Side-chain replacements in a minibinder against bacterial thioredoxin

A tryptophan just ahead of the two catalytic cysteines was the landmark of this site on bacterial thioredoxin. The structures and binding effects described here were all computed, and however plausible, none was measured.

Target sequence: MSEKIANLTAETFKLTVNSSQTPVLVDFWAPWCGPCKAIAPILEELAVELNGKLAIAKLNIDEHDSIPAEYGVRAIPTMILFKGGKVAETLVGLMPKETLKAKLKAHLN

Starting binder sequence: GLLEKLKEAKELLKKAVEEFYPGEEHYEGSPLDQLYHIVEEIIEGYEKGDVKTVKKFIRVIRRRREVLDERELKVYDKVIEVVDEVDEEVN

Predicted starting complex, target first:
Amino acid sequence: MSEKIANLTAETFKLTVNSSQTPVLVDFWAPWCGPCKAIAPILEELAVELNGKLAIAKLNIDEHDSIPAEYGVRAIPTMILFKGGKVAETLVGLMPKETLKAKLKAHLN
Amino acid sequence: GLLEKLKEAKELLKKAVEEFYPGEEHYEGSPLDQLYHIVEEIIEGYEKGDVKTVKKFIRVIRRRREVLDERELKVYDKVIEVVDEVDEEVN
């Protein structure tokens, strides 16, 4: 039961991104967003498959409204990969699992 | 009234979403689509007399301004005029 994706707040976002020993993928989403819901099960699968190599977390843009502007998040879903507290890649929109996995693995190792 | 103006702003956003994002794979979740859903929350809060919810989403919509492009801002400016009137009423 170890792969639960954390729901970040503005405060825990900064802590998580800056202190993680592994890359962190943050999914920016909202409850009304169909594509955001469609990618959620893909992220759950990847959290298991990439456990120990990638941490995955979520941020609800309606509840934590200061972070999206800081990182220029215009559309959702947007997934931002952080390495050492810095943006390594920004992935916008729904995509197939294997496409997402390949893009993420390019930044692991 | 203000409710009618809010509903007109919502329809303006719906039309703008359809106009501004043709050919995009997923317009759902686009910047103006986000505003559409925020205005829906304001309408629901306003109808229920839920001032806390209304104030929350007024803050949210104002924050979204920062990531809008020039044409999106023109639509936003019309929408925010109504939102500002609502803010004045509930304060």
């Amino acid at each position: 039961m170890s792969e639960k994706i954390a729901n970040l707040t503005a405060e825990t976002f900064k802590l998580t991104v800056n202190s993680s020993q592994t890359p962190v993928l943050v999914d920016f989403w909202a409850p009304w967003c169909g594509p955001c819901k469609a990618i959620a099960p893909i992220l759950e699968e990847l959290a298991v498959e990439l456990n120990g190599k990638l941490a995955i977390a979520k941020l609800n843009i309606d509840e934590h409204d200061s972070i999206p502007a800081e990182y220029g998040v215009r559309a959702i879903p947007t997934m931002i990969l952080f390495k050492g507290g810095k943006v390594a890649e920004t992935l916008v929109g729904l995509m197939p699992k294997e496409t997402l996995k390949a893009k993420l693995k390019a930044h692991l190792n | 009234g203000l409710l009618e103006k809010l509903k007109e702003a919502k329809e303006l956003l719906k039309k703008a979403v359809e106009e501004f994002y043709p050919g995009e794979e997923h317009y759902e979740g686009s910047p103006l689509d986000q505003l559409y859903h925020i205005v829906e929350e304001i309408i629901e809060g306003y109808e229920k007399g839920d001032v806390k919810t209304v104030k929350k989403f007024i803050r949210v919509i104002r924050r979204r301004r920062e990531v809008l492009d020039e044409r999106e801002l023109k639509v936003y400016d019309k929408v925010i005029e109504v939102v500002d009137e609502v803010d004045e009423e509930v304060n």

The 91-residue binder met the target with its second and third helices, nearby loops and the start of its fourth helix. Each candidate carried replacements in the binder and was compared with the baseline, the best design up to that point.

The first candidate was Y27M/H37Y/V67I. Binder Tyr27 sat in a loop without lasting target contact, His37 in helix 2 lay against target Trp32, and Val67 in helix 3 touched target Ala69, Gly72 and Arg74. When introduced into this binder, the replacements improved predicted binding, and all three entered the baseline. Met27 stayed free, Tyr37 rested on target Pro35, and Ile67 kept the packing and backbone hydrogen bond with target Arg74. The pose shifted, bringing binder Ile38, Phe57 and Val60 onto target Trp32. Binder Glu28 lost its hydrogen bond to target Gly34, Lys56 its salt bridge to target Glu63, and Phe57 its contact with target Asp62. Burying the tryptophan may have outweighed these losses, though no single replacement could be credited.

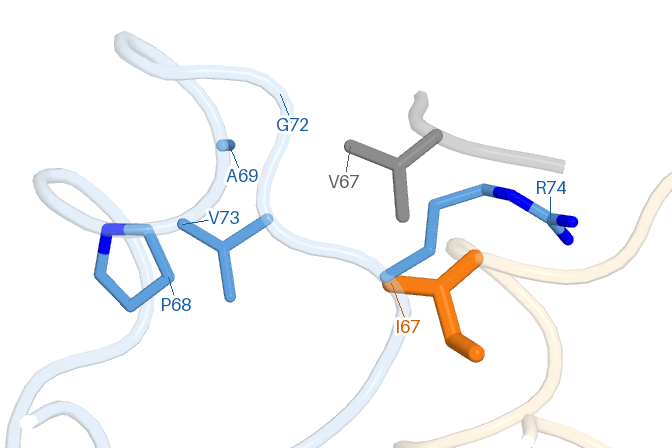
V67I near target Pro68, Ala69, Gly72, Val73 and Arg74, with the old side chain gray, the new one orange and target residues blue. Dashes in these pictures mark polar contacts in a single prediction; only those that persist from model to model count as bonds in the text.

E28Q/R64F/L68Y changed binder Glu28, a loop residue against target Pro35, Arg64, which lay on target Trp32 from helix 3, and Leu68, a loop residue grazing target Arg74. The combination appeared severely detrimental to predicted binding. The binder could no longer be placed reliably. A rigid ring may have fitted poorly where the flexible arginine had lain, but the three effects could not be separated.

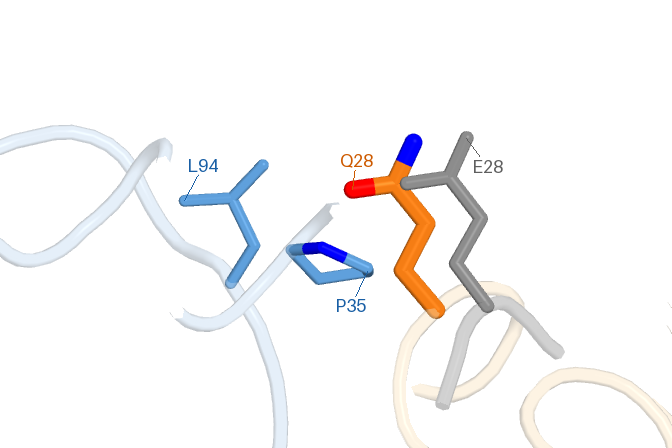
E28Q beside target Pro35 and Leu94.

In K15E/I67A/D69N, binder Lys15 in helix 1 had no regular partner, Ile67 leaned on target Arg74, and Asp69 in the following loop just reached that arginine. Grafting the set onto the baseline loosened its modelled grip. Ala67 kept the backbone hydrogen bond but lost the packing, while Glu15 remained free and Asn69 marginal. The smaller side chain at 67, or the loss of negative charge near the arginine, could have been responsible.

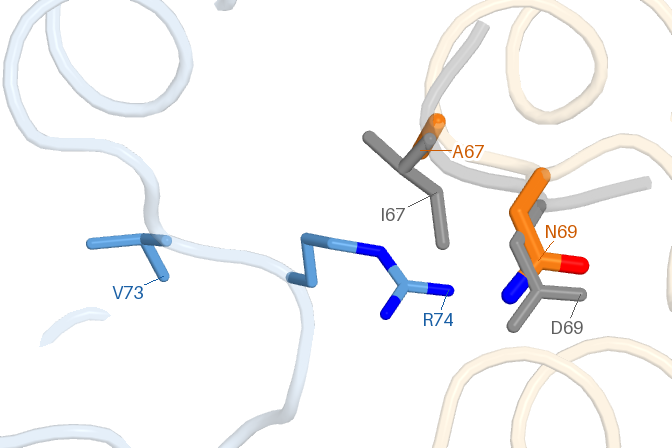
I67A and D69N beside target Val73 and Arg74.

Q34D/V60R/L68Q replaced binder Gln34 in helix 2, which touched target Trp32 and Ile76 and hydrogen-bonded to the backbone of target Arg74. Binder Val60 also met the tryptophan, and Leu68 brushed the arginine. This variant was predicted to bind far less avidly than the baseline, and no dependable complex emerged. Aspartate lacks glutamine's reach and hydrogen-bond donor, and two new charges beside the tryptophan may have been costly to bury.

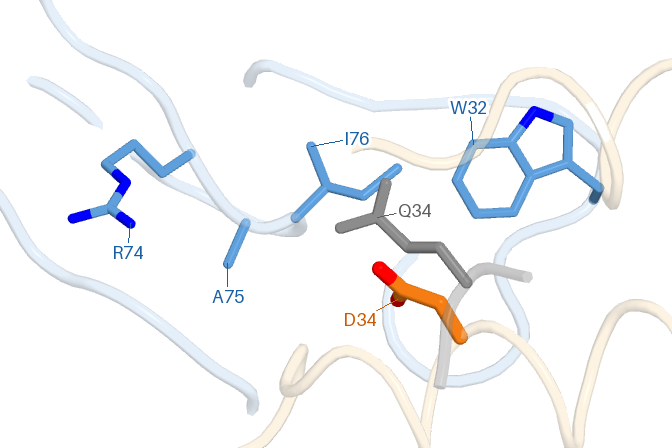
Q34D among target Trp32, Arg74, Ala75 and Ile76.

V60I added a carbon to the binder's helix 3 valine on target Trp32. When introduced alone, it had essentially no effect on predicted binding and was not kept. Ile60 made the same contact, and binder Glu66 no longer sat close to the like-charged target Asp65. Either branched aliphatic residue apparently covered the ring adequately.

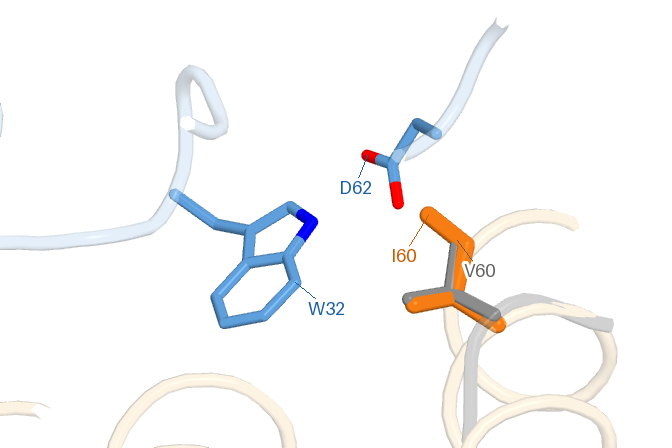
V60I beside target Trp32 and Asp62.

Q34W/Y37T/I38S altered the face of binder helix 2, where Gln34 bonded to the target backbone, Tyr37 met target Pro35, and Ile38 joined Gln34 against target Trp32. In the calculations, the set appeared highly detrimental to binding. No trustworthy pose was found. Tryptophan may have been too bulky for the glutamine's place, while threonine and serine offered less nonpolar surface than the residues they replaced.

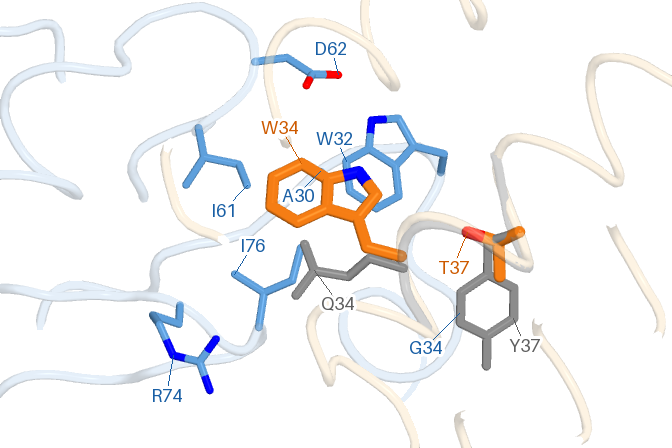
Q34W and Y37T laid onto the baseline pose, near target Trp32, Gly34, Ile61, Arg74 and Ile76.

H26Y/E47K/F57Y involved two binder residues without persistent contacts, His26 in a loop and Glu47 in helix 2, along with Phe57 in helix 3 on target Trp32. Grafting these onto the baseline left its predicted grip about the same, and they were not carried forward. Tyr26 reached target Ala75 and Val92, Tyr57 stayed on the tryptophan, and Lys47 remained free. Binder Tyr37 also gained target Gly34. The added contacts brought no evident net benefit.

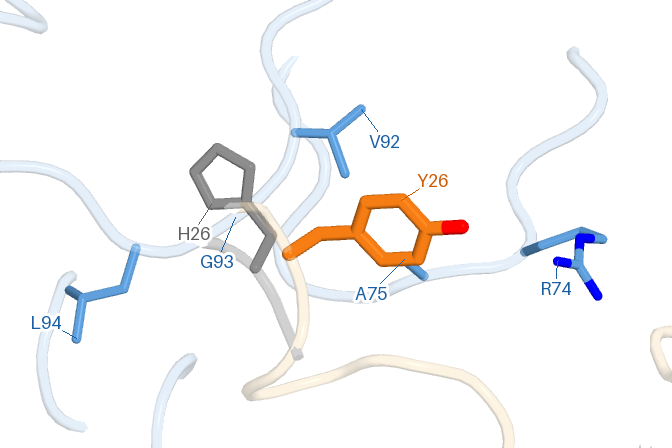
H26Y near target Arg74, Ala75, Val92, Gly93 and Leu94.

P31T/Y37R/R64V replaced binder Pro31, early in helix 2 against target Arg74, together with Tyr37 on target Pro35 and Arg64 on target Trp32. The variant was expected to bind much less avidly than the baseline. Its placement was too uncertain to assign contacts. Disturbing the packing across so much of the site probably mattered, although blame could not be divided.

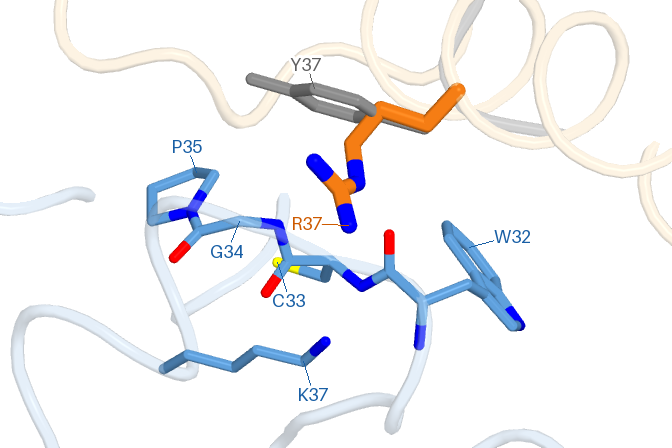
Y37R laid onto the baseline pose, beside target Trp32, Cys33, Gly34, Pro35 and Lys37.

Y37A/R64K/E72R again changed the binder's tyrosine on target Pro35 and arginine on target Trp32, this time with Glu72 in helix 4, which formed a salt bridge with target Arg74. Introduced together, these greatly impaired predicted binding and left no credible docked structure. Alanine removed the aromatic surface and the charge reversal set one arginine near another, either of which could have contributed.

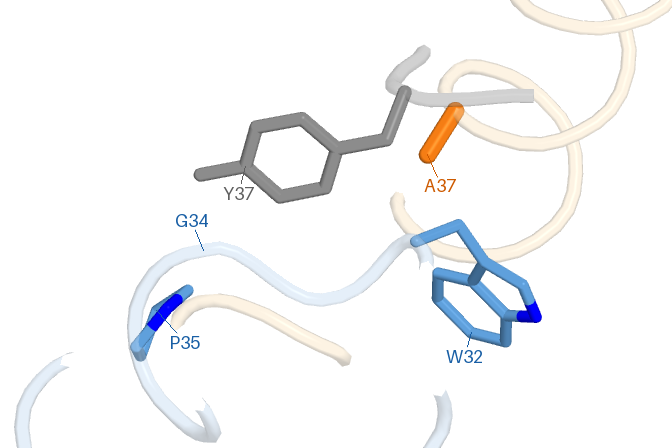
Y37A beside target Trp32, Gly34 and Pro35.

E72R alone reversed the charge of that same partner of target Arg74. It appeared strongly detrimental to computed binding. A pose was still obtained, but binder Arg72 had no stable contact, and Ile67 lost its backbone hydrogen bond to target Arg74. Separation of binder Glu66 from target Asp65 did not compensate. The glutamate probably both attracted the target arginine and held it in position for its other partners.

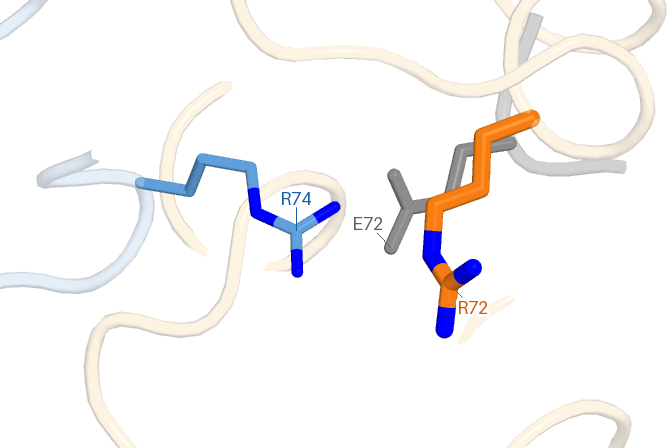
E72R beside target Arg74.

F57N exchanged the binder's phenyl ring on target Trp32 for a small amide. Grafting it onto the baseline loosened the predicted grip. Asn57 made no sustained contact with the target. Since tyrosine had preserved the packing here, the position seemed to need a large, probably aromatic side chain to reach the indole ring.

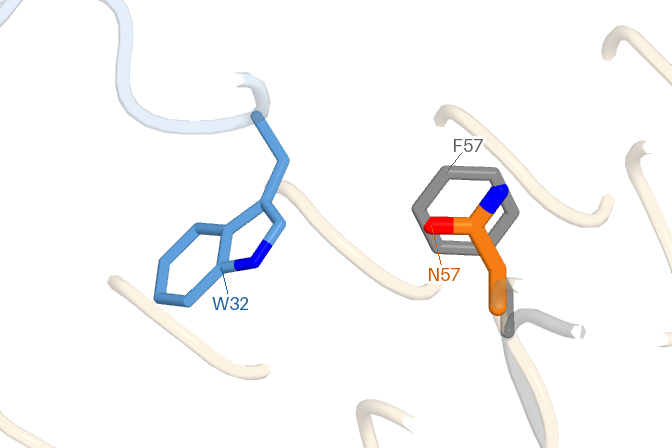
F57N beside target Trp32.

R64W put a tryptophan in place of the binder arginine lying along target Trp32. The variant was predicted to bind far less avidly than the baseline, with no reliable arrangement of the two proteins. Arginine can lay its flexible chain and flat cationic tip against an indole, and a broad, rigid ring may not have fitted that space. Phenylalanine, valine and lysine had accompanied similar losses, though only alongside other replacements.

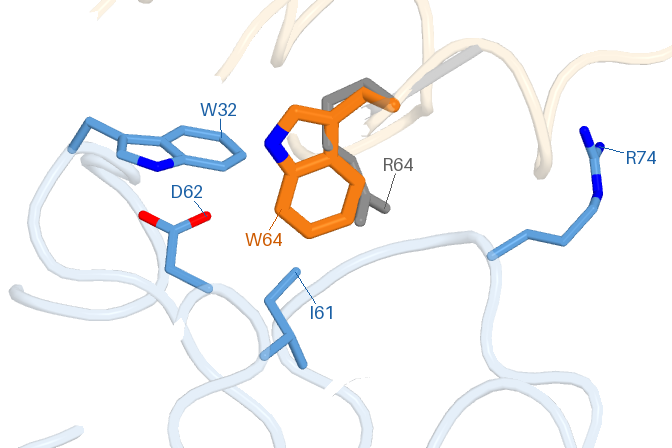
R64W laid onto the baseline pose, near target Trp32, Ile61, Asp62 and Arg74.

H26W/E28F/F57V changed the binder's unengaged His26, Glu28 on target Pro35 and Phe57 on target Trp32. When introduced into the binder, the set sharply impaired modelled binding. The complex was too uncertain to interpret. Shortening residue 57 echoed F57N, but two large rings in one loop might also have disturbed its approach to the target.

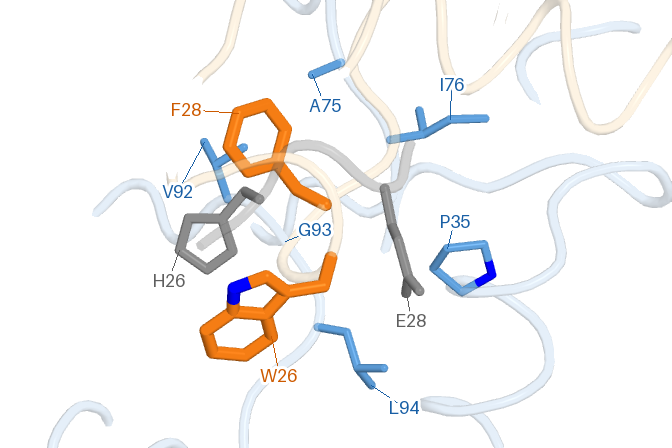
E28F and H26W near target Pro35, Ala75, Ile76, Val92, Gly93 and Leu94.

H26G removed the side chain of the binder's loop histidine, which had no consistent target partner. The replacement appeared beneficial to predicted binding and joined the baseline. Gly26 only skimmed target Ala75 and Val92, while binder Tyr37 gained contact with target Gly34. That gain had also occurred in the neutral candidate containing H26Y, so contacts alone did not explain the result. Glycine may have allowed a more comfortable loop conformation.

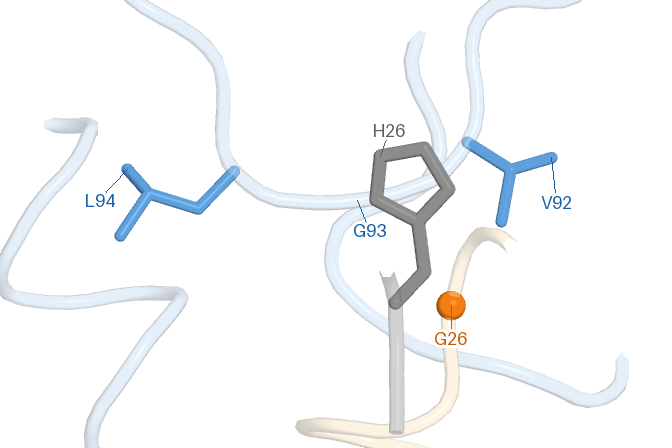
H26G near target Val92, Gly93 and Leu94.

E25F/Q34W/Y37F replaced binder Glu25, a loop residue on target Val92, Gln34, still bonded to the backbone of target Arg74, and Tyr37, now spanning target Trp32, Gly34 and Pro35. Grafting them onto the baseline greatly loosened its computed grip, and no convincing pose remained. Every candidate that replaced Gln34 had fared this way, suggesting that its size and amide mattered, although it was never changed alone.

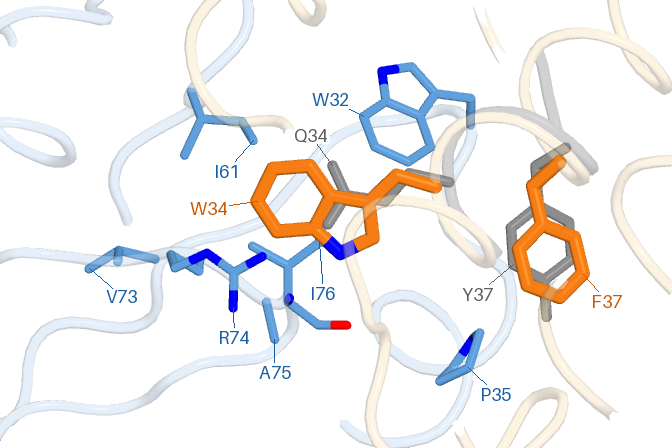
Q34W and Y37F near target Trp32, Pro35, Ile61, Arg74 and Ile76.

E25P/R63K/D77N changed binder Glu25 on target Val92, Arg63 in helix 3, which grazed target Asp62, and Asp77 in helix 4, which had no lasting contact. The variant was expected to bind more avidly than the baseline and took its place. Pro25 only brushed target Val92, Lys63 lightly touched target Asp62 and Asp65, and Asn77 stayed free. These contacts offered little explanation. Proline might have steadied the loop, but its contribution was not isolated.

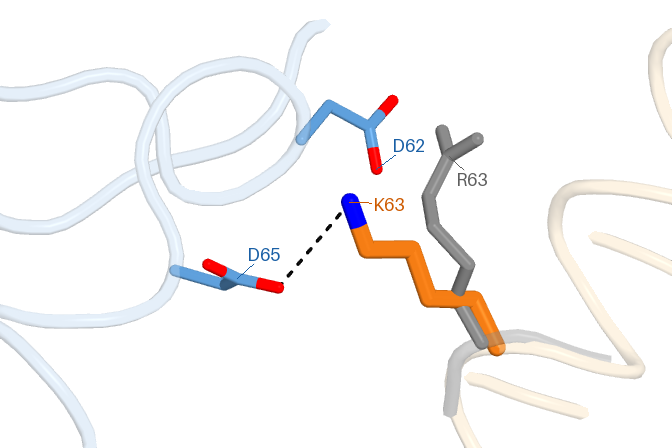
R63K beside target Asp62 and Asp65.

G26Q restored a side chain where the binder's glycine skimmed target Ala75, Val92 and Gly93. When introduced into this baseline, it impaired predicted binding, even though Gln26 settled against target Val92. As with the earlier tyrosine, more contact brought no advantage, which supported the idea that backbone freedom or small size counted for more here.

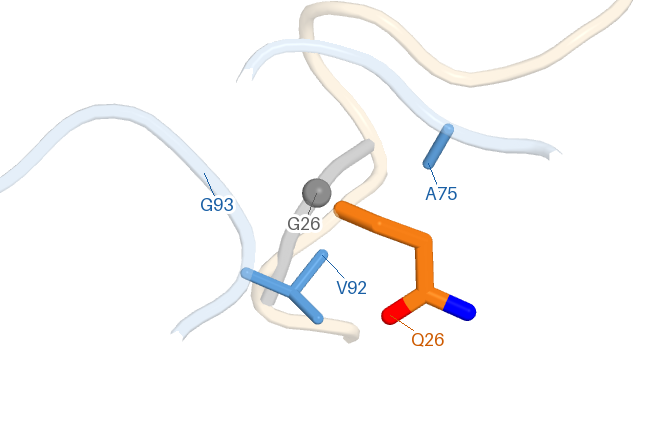
G26Q beside target Ala75, Val92 and Gly93.

V60I was tried again on the updated baseline, where binder Val60 still rested on target Trp32. It appeared inconsequential for predicted binding, and valine stayed. Ile60 kept the contact while binder Arg64 lost its own with the tryptophan, so the larger residue may simply have traded one patch of packing for another.

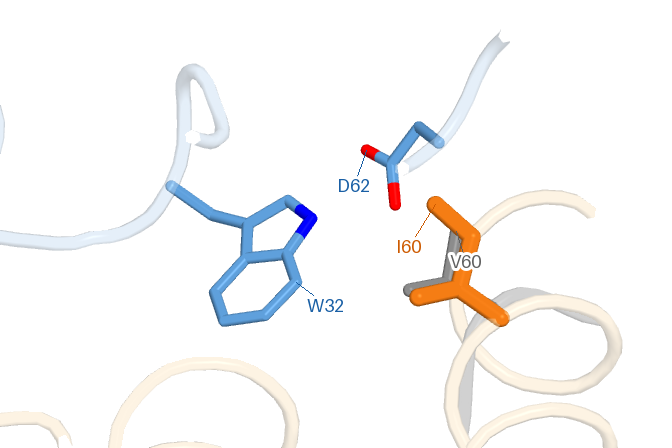
V60I near target Trp32 and Asp62.

K10R/E28D/D69N replaced binder Lys10, unengaged in helix 1, Glu28 on target Pro35, and Asp69, which in this baseline formed a salt bridge with target Arg74. Grafting the set onto the baseline loosened its predicted grip severely. Arg10 stayed free and Asp28 still met the proline, but Asn69 retained only a glancing contact with the arginine. The lost salt bridge was the most visible explanation, though shortening residue 28 could have added to the cost.

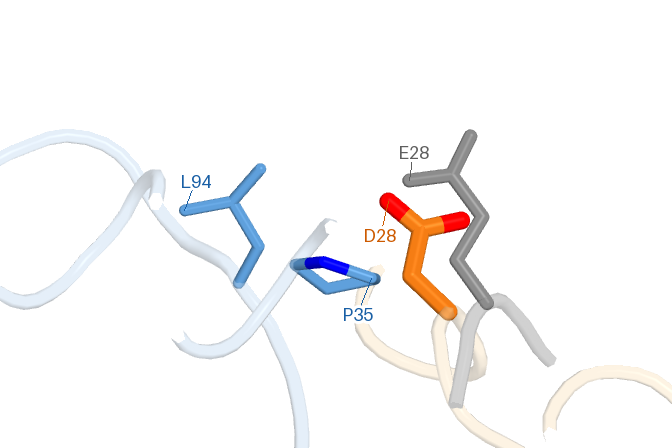
E28D beside target Pro35 and Leu94.

The best design overall carried E25P/H26G/Y27M/H37Y/R63K/V67I/D77N. It had a confidently modelled interface and was predicted to bind far better than the starting binder.

Final binder sequence: GLLEKLKEAKELLKKAVEEFYPGEPGMEGSPLDQLYYIVEEIIEGYEKGDVKTVKKFIRVIRKRREILDERELKVYNKVIEVVDEVDEEVN

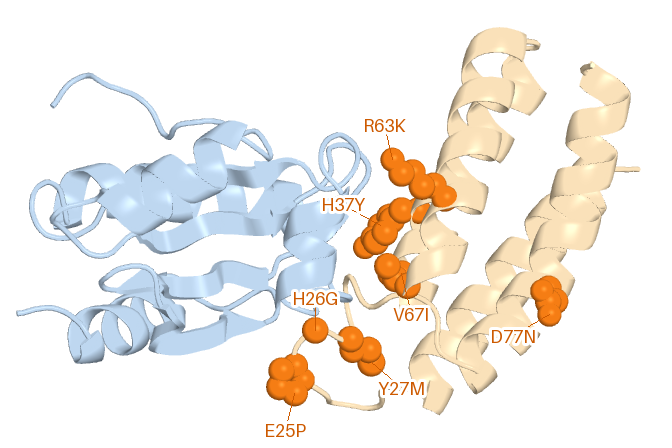
The final complex, with the target pale blue, the binder pale orange and side chains that differ from the start as orange spheres.

The predictions favored a binder that enclosed target Trp32 and offered negative charge to target Arg74. Around the tryptophan, this meant aliphatic residues at binder positions 38 and 60, with valine and isoleucine equivalent at 60, an aromatic ring at 57 and arginine at 64. Binder Tyr37 extended the cover over target Gly34 and Pro35, where binder Glu28 also rested. Target Arg74 was held by salt bridges from binder Asp69 and Glu72, the latter supported by a single replacement, and by packing from binder Pro31 and Ile67. Binder Gln34 linked the two patches, touching the tryptophan while bonding to the arginine's backbone, and binder Gly29 added a backbone hydrogen bond with target Ile76. In the binder's loop, glycine was preferred at 26, even over side chains that made more contact.

The predictions most directly disfavored a positive charge at binder position 72, tryptophan at 64 and a small polar residue at 57. On the less certain evidence of combined replacements, they also argued against replacing Gln34, removing the ring at 37, shrinking Ile67 or neutralizing Asp69 in the binder.